# Reading a minibinder's interface with a MerR-type domain

Our target was an HTH merR-type domain-containing protein: MYIGELAALKGTTPKAIRHYEKLGLLPVAKRKGNYRIYAAIDVQSVKMIRLAQAVGFSLAELYDLSVLKYQQNRFPVEVAKALIANKHQQILEHQQALNRLQENLKQLEDEITQTYMTDNSAV

We began with this 92-residue minibinder: MTLKEAIEAGDEEEGLRIFLSLYLGFEAGGNEAPYRAFVDEVSQVMTEDLLDEFEDAAFDYKQKYPGKDEAALRALLREFVLKAIARARAAQ

Computed backbone of the complex, before any changes:
């Protein structure tokens, strides 16, 4: 499979795939002449990178996982699960902050109503 | 005549004819022989950086013209034939 086919299949670009290679998220592509060629394992790797980016992982976080993968000669599943759990906790905290903002907005509306809509002699 | 022979001769029109034939065989897909011929020919005339440029441009063409546009395709392939000729001359 060539880079253009892989990019189309995974909803990304040839530039992004080359960047993943430079970061070590993909191994240096095998070549036929000067043409990059990709196997089924590379297709799965790009799928995983795209999923991780879609849920808000940075390329720096993904780079750190790739370093551990090379050091351990296996995917560091428990480290990846811990990063996912941390991302989930961050989402929960943002949800709580948005809920508090909605409550404060309602309180502001009530305060305006109590202060200004029952007696216009103050304006 | 091969794509490499046309490029080394500086023959833009023959290079375009061969490159278009290889590209259309590759686009038809599913057949290993056209696919192998395309890769074997193009790999001999493009450096890695020129091939990266071509892959970006070909990807953009396919996104812009999902139904195919012959004039746009010929213009794309001609651009890269000219670049390959220029780089072959610079390497002499």
């Amino acid at each position: 499979m060539y880079i253009g086919e892989l990019a189309a299949l995974k909803g990304t670009t040839p530039k992004a795939i080359r960047h993943y290679e430079k970061l070590g998220l993909l191994p240096v592509a095998k070549r036929k002449g000067n043409y990059r060629i990709y196997a089924a394992i590379d297709v799965q790797s790009v799928k995983m990178i795209r999923l991780a980016q879609a849920v808000g992982f940075s390329l720096a976080e993904l780079y750190d996982l790739s370093v551990l993968k090379y050091q351990q000669n296996r995917f560091p599943v428990e480290v990846a699960k811990a990063l996912i759990a941390n991302k989930h906790q961050q989402i929960l905290e943002h949800q709580q902050a948005l809920n508090r903002l909605q409550e404060n907005l309602k309180q502001l509306e009530d305060e305006i109503t109590q202060t200004y809509m029952t007696d216009n002699s103050a304006v | 005549m091969t794509l490499k022979e046309a490029i080394e001769a500086g023959d833009e029109e023959e290079g375009l004819r061969i490159f278009l034939s290889l590209y259309l065989g590759f686009e038809a897909g599913g057949n290993e022989a056209p696919y192998r011929a395309f890769v074997d020919e193009v790999s001999q005339v493009m450096t890695e950086d020129l091939l990266d440029e071509f892959e970006d441009a070909a990807f953009d063409y396919k996104q812009k013209y999902p139904g195919k546009d012959e004039a746009a395709l010929r213009a794309l392939l001609r651009e890269f034939v000219l670049k390959a000729i220029a780089r072959a001359r610079a390497a002499q």

Let's get our bearings. The target site combined helical residues, including Ile3, Glu5, Pro14 and Arg18, with loop residues, notably Tyr2 and the stretch from Arg31 to Arg36. The binder faced it mainly with helices 3 and 4. Both chains started with a Tyr35 and an Arg36, so watch whose is whose.

Every structure and binding outcome here was computed, and none came from an assay. A script chose the binder mutations, applying them to the best design so far, which we'll call the parent.

## 1. p.Leu51Gln and p.Phe59Leu

On helix 4, Leu51 rested against target Asn34 and Tyr35, while Phe59 covered target Ala7, Ala8, Thr13 and Pro14. Together, the mutations were predicted to impair binding. No reliable pose emerged. Lost hydrophobic packing seemed plausible, but we couldn't blame either mutation alone.

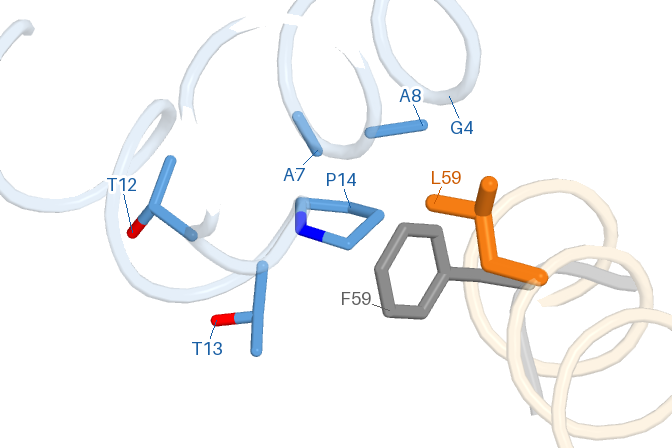
Here p.Phe59Leu is overlaid on the parent's pose near target Ala7, Ala8 and Pro14, with the old side chain gray, the new orange and the target blue. Dashes in these pictures mark polar contacts in a single prediction; the discussion ignores those that don't recur across predictions.

## 2. p.Tyr35Val

The binder's Tyr35, on helix 3, touched and hydrogen-bonded to target Tyr2. Valine was predicted to improve binding greatly, and this variant became the parent. It kept the packing without the hydrogen bond, while binder Asp56 lost contact with target Lys15. Perhaps the bulky ring had fitted awkwardly; the contacts alone didn't explain the gain.

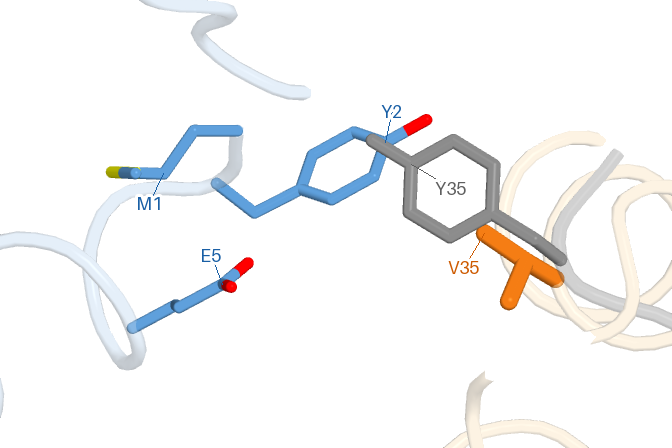
We see p.Tyr35Val beside target Tyr2 and Glu5.

## 3. p.Glu55Pro

Glu55, on helix 4, lay against target Ile3 and Tyr35, hydrogen-bonding to the latter. Proline was predicted to weaken binding severely, and the binder couldn't be placed with confidence. Lacking a backbone amide hydrogen, proline may have disturbed the helix besides removing glutamate's contacts.

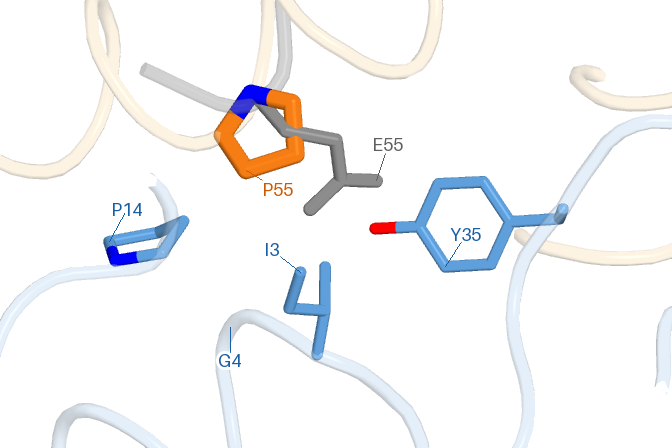
This is p.Glu55Pro near target Ile3, Pro14 and Tyr35.

## 4. p.Glu55Leu

Next, leucine replaced that same glutamate beside target Ile3 and Tyr35. It was predicted to impair binding sharply, leaving no dependable pose. Leucine generally suits helices, so the loss of glutamate's polar, charged tip was a likelier cause than helix damage.

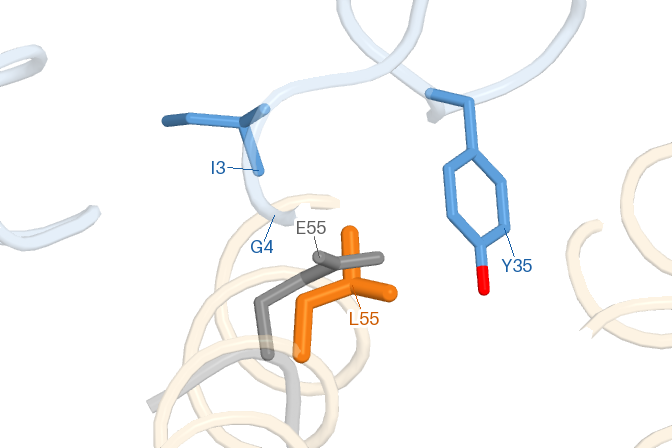
Overlaid on the parent's pose, p.Glu55Leu appears by target Ile3 and Tyr35.

## 5. p.Arg36Tyr

The binder's Arg36, on helix 3, touched target Lys32, bringing like charges together. Tyrosine left predicted binding about the same, so the parent stayed. It still touched Lys32, suggesting that the repulsion it removed had cost little.

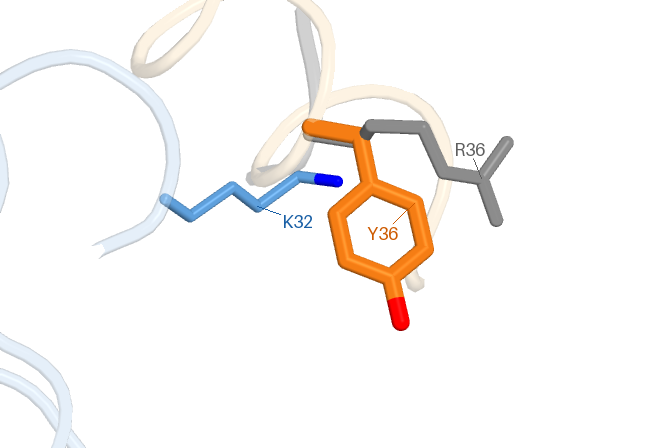
Here p.Arg36Tyr sits beside target Lys32.

## 6. p.Glu55Tyr

We returned to Glu55, with its packing against target Ile3 and Tyr35 and its hydrogen bond to that tyrosine. This mutation was predicted to weaken binding greatly. No trustworthy pose resulted. Apparently a large ring, even one carrying a hydroxyl, couldn't stand in for the flexible, acidic side chain.

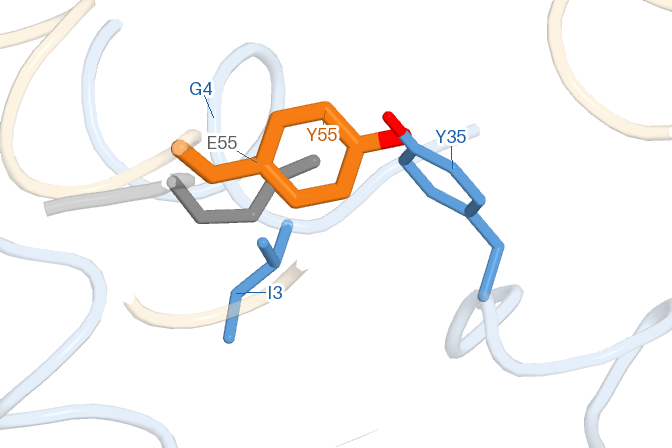
On the parent's pose, p.Glu55Tyr is shown with target Ile3 and Tyr35.

## 7. p.Ser43His

Ser43, on helix 3, nestled against target Gly33 and hydrogen-bonded to the backbone of target Asn34, while its own backbone also bonded to Asn34. Histidine was predicted to impair binding heavily. The bond from the binder's backbone disappeared, though the other contacts survived. The larger side chain probably hindered a close approach to the loop.

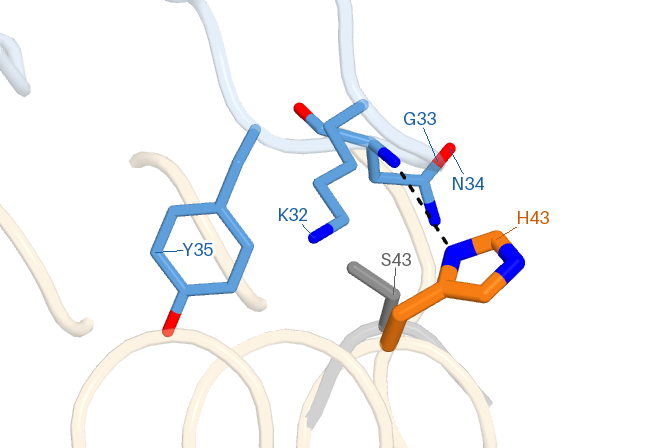
We see p.Ser43His along target Lys32 to Tyr35.

## 8. p.Gln63Lys

Gln63, on helix 4, had no persistent contact with the target. With lysine, predicted binding was essentially unchanged, and we kept the parent. Lysine found no partner either, presumably because this position lay outside the interface.

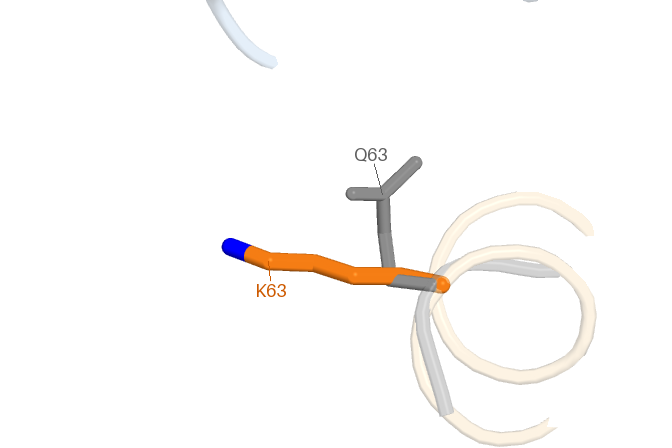
This is p.Gln63Lys, with no target residue near enough to draw.

## 9. p.Val35Tyr and p.Leu51Tyr

Binder Val35 touched target Tyr2, and Leu51 met target Asn34 and Tyr35. The paired tyrosines were predicted to weaken binding drastically, with no convincing pose. Undoing the earlier valine mutation probably contributed, so we couldn't isolate the effect at position 51.

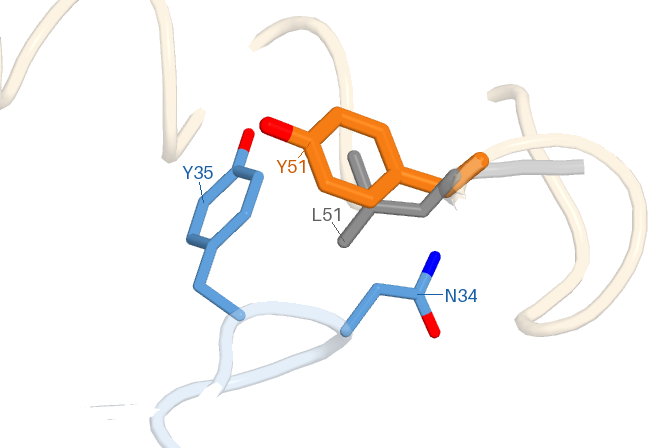
Here p.Leu51Tyr appears by target Asn34 and Tyr35.

## 10. p.Val42Met

Val42, on helix 3, leaned against target Tyr35. Methionine made little difference to predicted binding and wasn't carried forward. It touched the same ring, so extra hydrophobic length apparently offered nothing more.

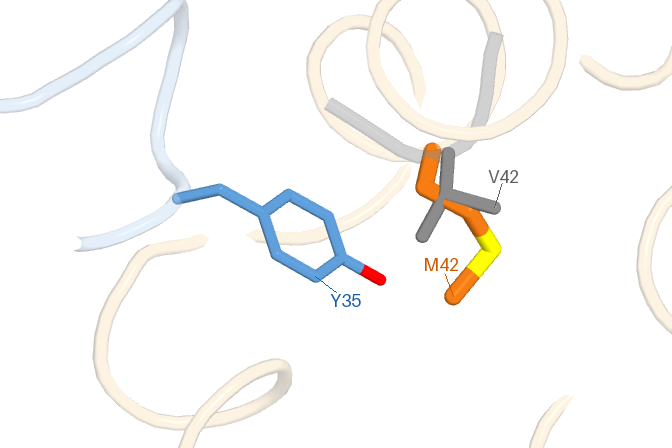
Target Tyr35 is shown beside p.Val42Met.

## 11. p.Leu51Asp and p.Asp52Glu

Leu51 contacted target Asn34 and Tyr35. Its helix 4 neighbor Asp52 lay against target Arg18 and formed salt bridges with target Arg18 and Arg36. The combination was predicted to impair binding severely, and the pose became uncertain. Burying a charge at 51 may have been costly, although this variant couldn't separate the mutations.

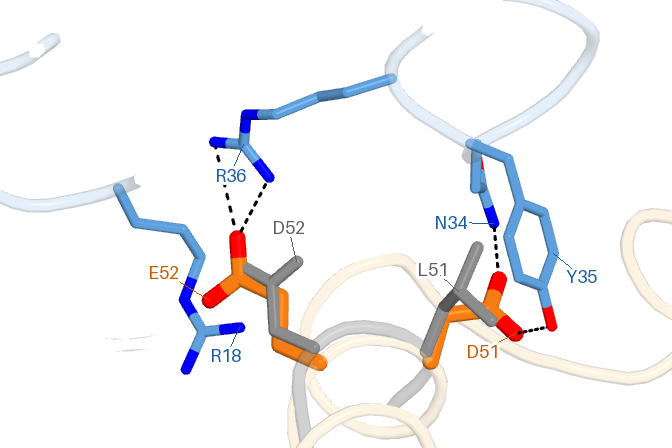
We see p.Leu51Asp and p.Asp52Glu among target Arg18, Asn34, Tyr35 and Arg36.

## 12. p.Leu51Asp and p.Phe59Ile

In the parent, Leu51 sat against target Asn34 and Tyr35, and Phe59 against target Ala7, Ala8, Thr13 and Pro14. These mutations were predicted to weaken binding greatly. Without a reliable pose, we could only suspect the new charge, the missing aromatic ring, or both.

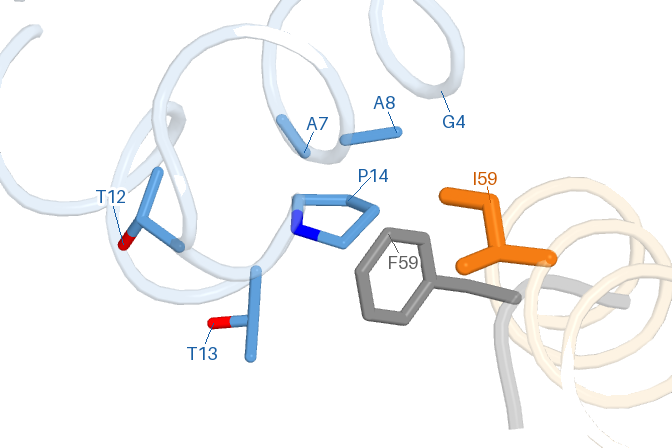
This is p.Phe59Ile near target Ala7, Ala8 and Pro14.

## 13. p.Leu51Tyr and p.Phe59His

This variant also changed Leu51, beside target Asn34 and Tyr35, and Phe59, on the patch around target Ala7 and Pro14. It was predicted to impair binding sharply and gave no settled pose. Crowding at 51 and greater polarity at 59 were both possible causes.

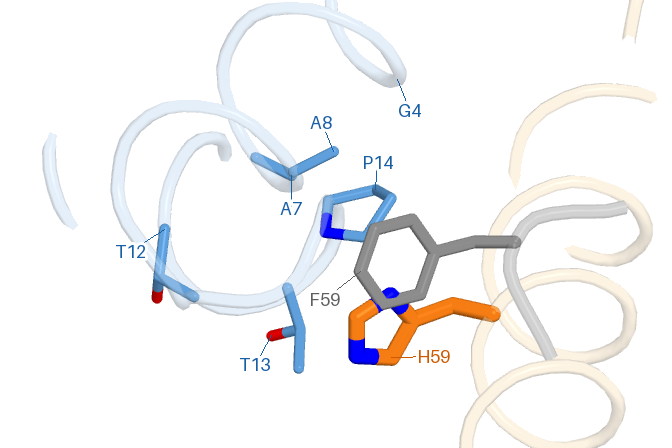
Here p.Phe59His appears with target Ala7, Ala8 and Pro14.

## 14. p.Leu51Val

Now Leu51 changed alone, at its contact with target Asn34 and Tyr35. Valine was predicted to strengthen binding, giving us a new parent. It preserved those contacts, and binder Asp56 again touched target Lys15. A smaller hydrophobic side chain may have let helix 4 settle more comfortably.

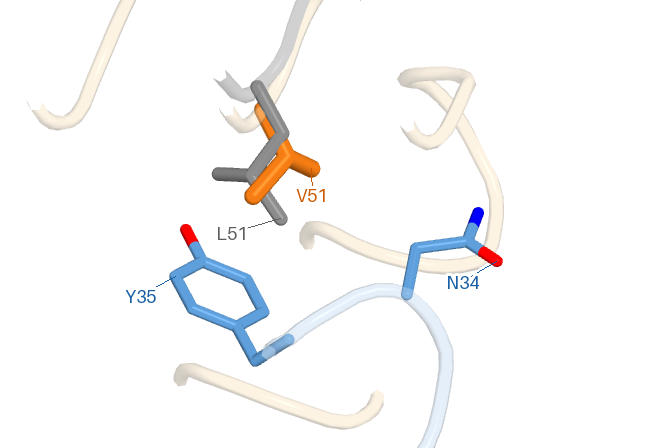
Target Asn34 and Tyr35 are shown with p.Leu51Val.

## 15. p.Asp52Glu

Asp52 touched target Arg18 and paired its charge with target Arg18 and Arg36. Predicted binding held steady with glutamate, and the parent remained. Those contacts persisted; binder Glu55 gained a salt bridge to Arg18, while binder Glu48 lost its packing against target Arg31. This tolerance pointed toward p.Leu51Asp as the trouble in variant 11, though the parents differed.

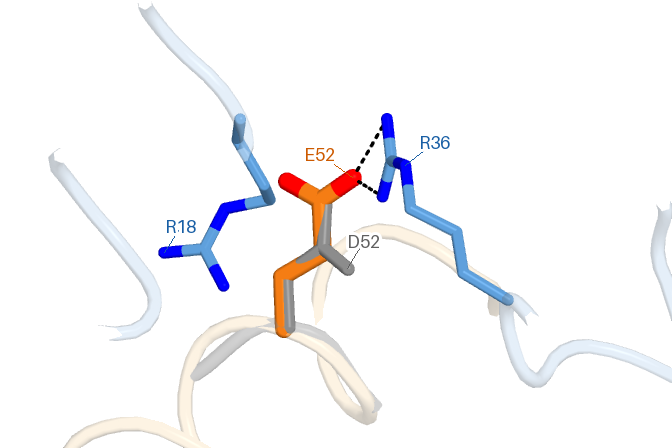
We see p.Asp52Glu by target Arg18 and Arg36.

## 16. p.Asp52Ser

Serine removed the charge through which Asp52 bridged target Arg18 and Arg36. Binding was predicted to stay much the same, so we retained aspartate. Serine still touched Arg18 and hydrogen-bonded to target Arg36. Perhaps that compensated, since salt bridges often yield little after paying to displace water.

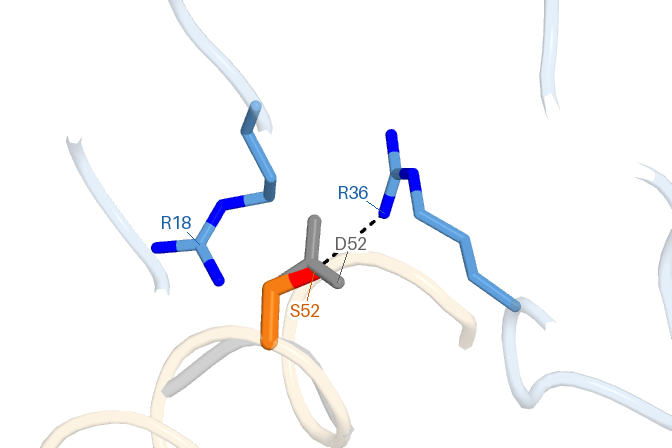
This is p.Asp52Ser beside target Arg18 and Arg36.

## 17. p.Val35Lys and p.Val42Ser

On helix 3, Val35 touched target Tyr2, and Val42 touched target Tyr35. The pair was predicted to improve binding, and both mutations entered the parent. Lys35 traded the Tyr2 contact for a salt bridge with target Glu5. Ser42 stayed against target Tyr35 and added a hydrogen bond to it. Either new polar interaction, or both, could have supplied the gain.

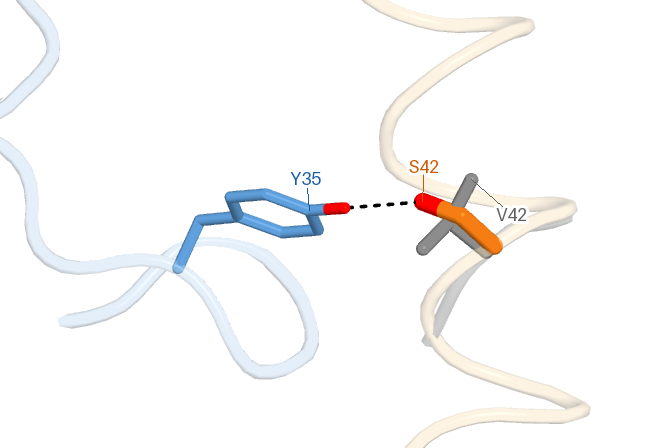
Here p.Val42Ser sits beside target Tyr35.

## 18. p.Val39Tyr and p.Glu55His

Val39, on helix 3, contacted target Tyr2, Lys32 and Tyr35, while Glu55 met target Ile3 and Tyr35. This variant was predicted to weaken binding. Tyr39 lost Lys32, and His55 additionally reached target Pro14. Binder Lys35 gained contact with target Tyr2 as binder Phe26 lost it. Binder Phe38 left target Tyr35, and Ser43 shifted its packing from target Gly33 to that ring. The interface had apparently rearranged unfavorably, though neither mutation could be singled out.

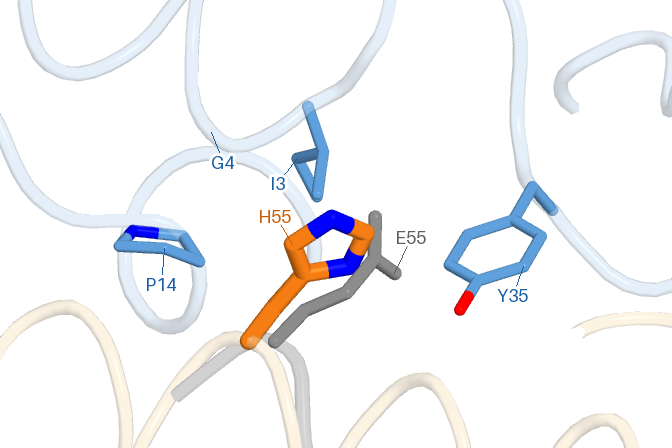
We see p.Glu55His near target Ile3, Pro14 and Tyr35.

## 19. p.Glu48Met

Glu48, on helix 4, lay against target Arg31 and Asn34, forming a salt bridge with the arginine. Methionine was predicted to leave binding roughly unchanged and wasn't adopted. It kept the packing without the bridge, suggesting that this charge was dispensable.

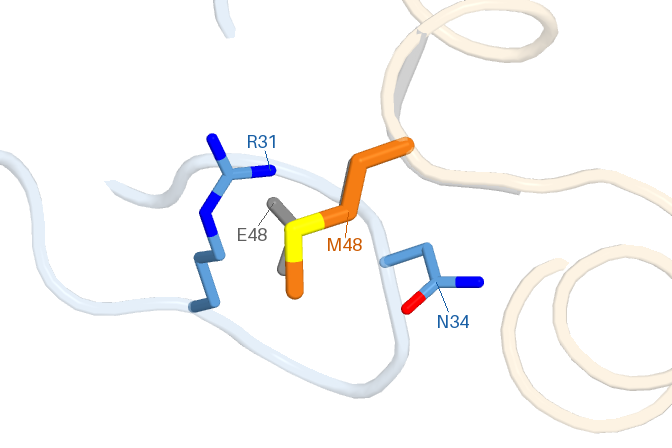
Target Arg31 and Asn34 are shown with p.Glu48Met.

## What the predictions favored

The best design overall was variant 17: MTLKEAIEAGDEEEGLRIFLSLYLGFEAGGNEAPKRAFVDESSQVMTEDLVDEFEDAAFDYKQKYPGKDEAALRALLREFVLKAIARARAAQ

Relative to the start, it carried p.Tyr35Lys, p.Val42Ser and p.Leu51Val. Together these were predicted to strengthen binding greatly, with a confidently modelled interface.

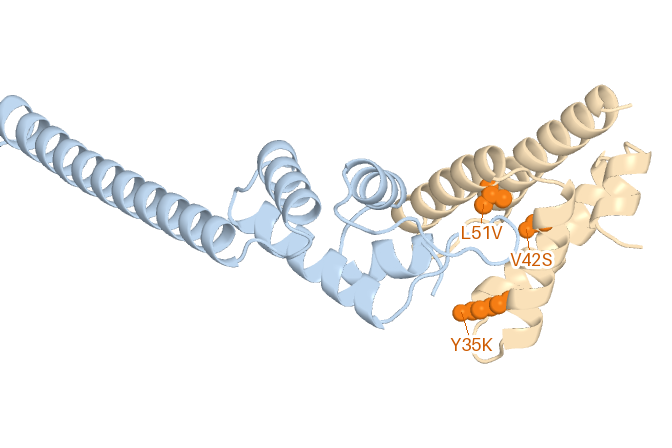
The whole final complex shows the target in pale blue, the binder in pale orange and side chains differing from the start as orange spheres.

So what did this target want? The predictions favored surrounding its Tyr35 with binder Phe38, Val39, Ser42, Val51 and Glu55, while binder Phe26 met target Tyr2 and the backbone of binder Met46 held target Asn34. They preferred a compact hydrophobe at 51, a small serine at 43 and glutamate at 55. At 35, valine outranked tyrosine, and lysine facing target Glu5 did better still when paired with serine at 42. Phe59 covered the target's alanine and proline patch, although it was never changed alone.

Binder positions 36, 48, 52 and 63 tolerated the replacements tried, even changes in charge. The predictions argued against histidine at 43 and against proline, leucine or tyrosine at 55. Less certainly, because the evidence came from paired mutations, they also discouraged polar or bulky residues at 51, a large ring at 39 and giving up phenylalanine at 59.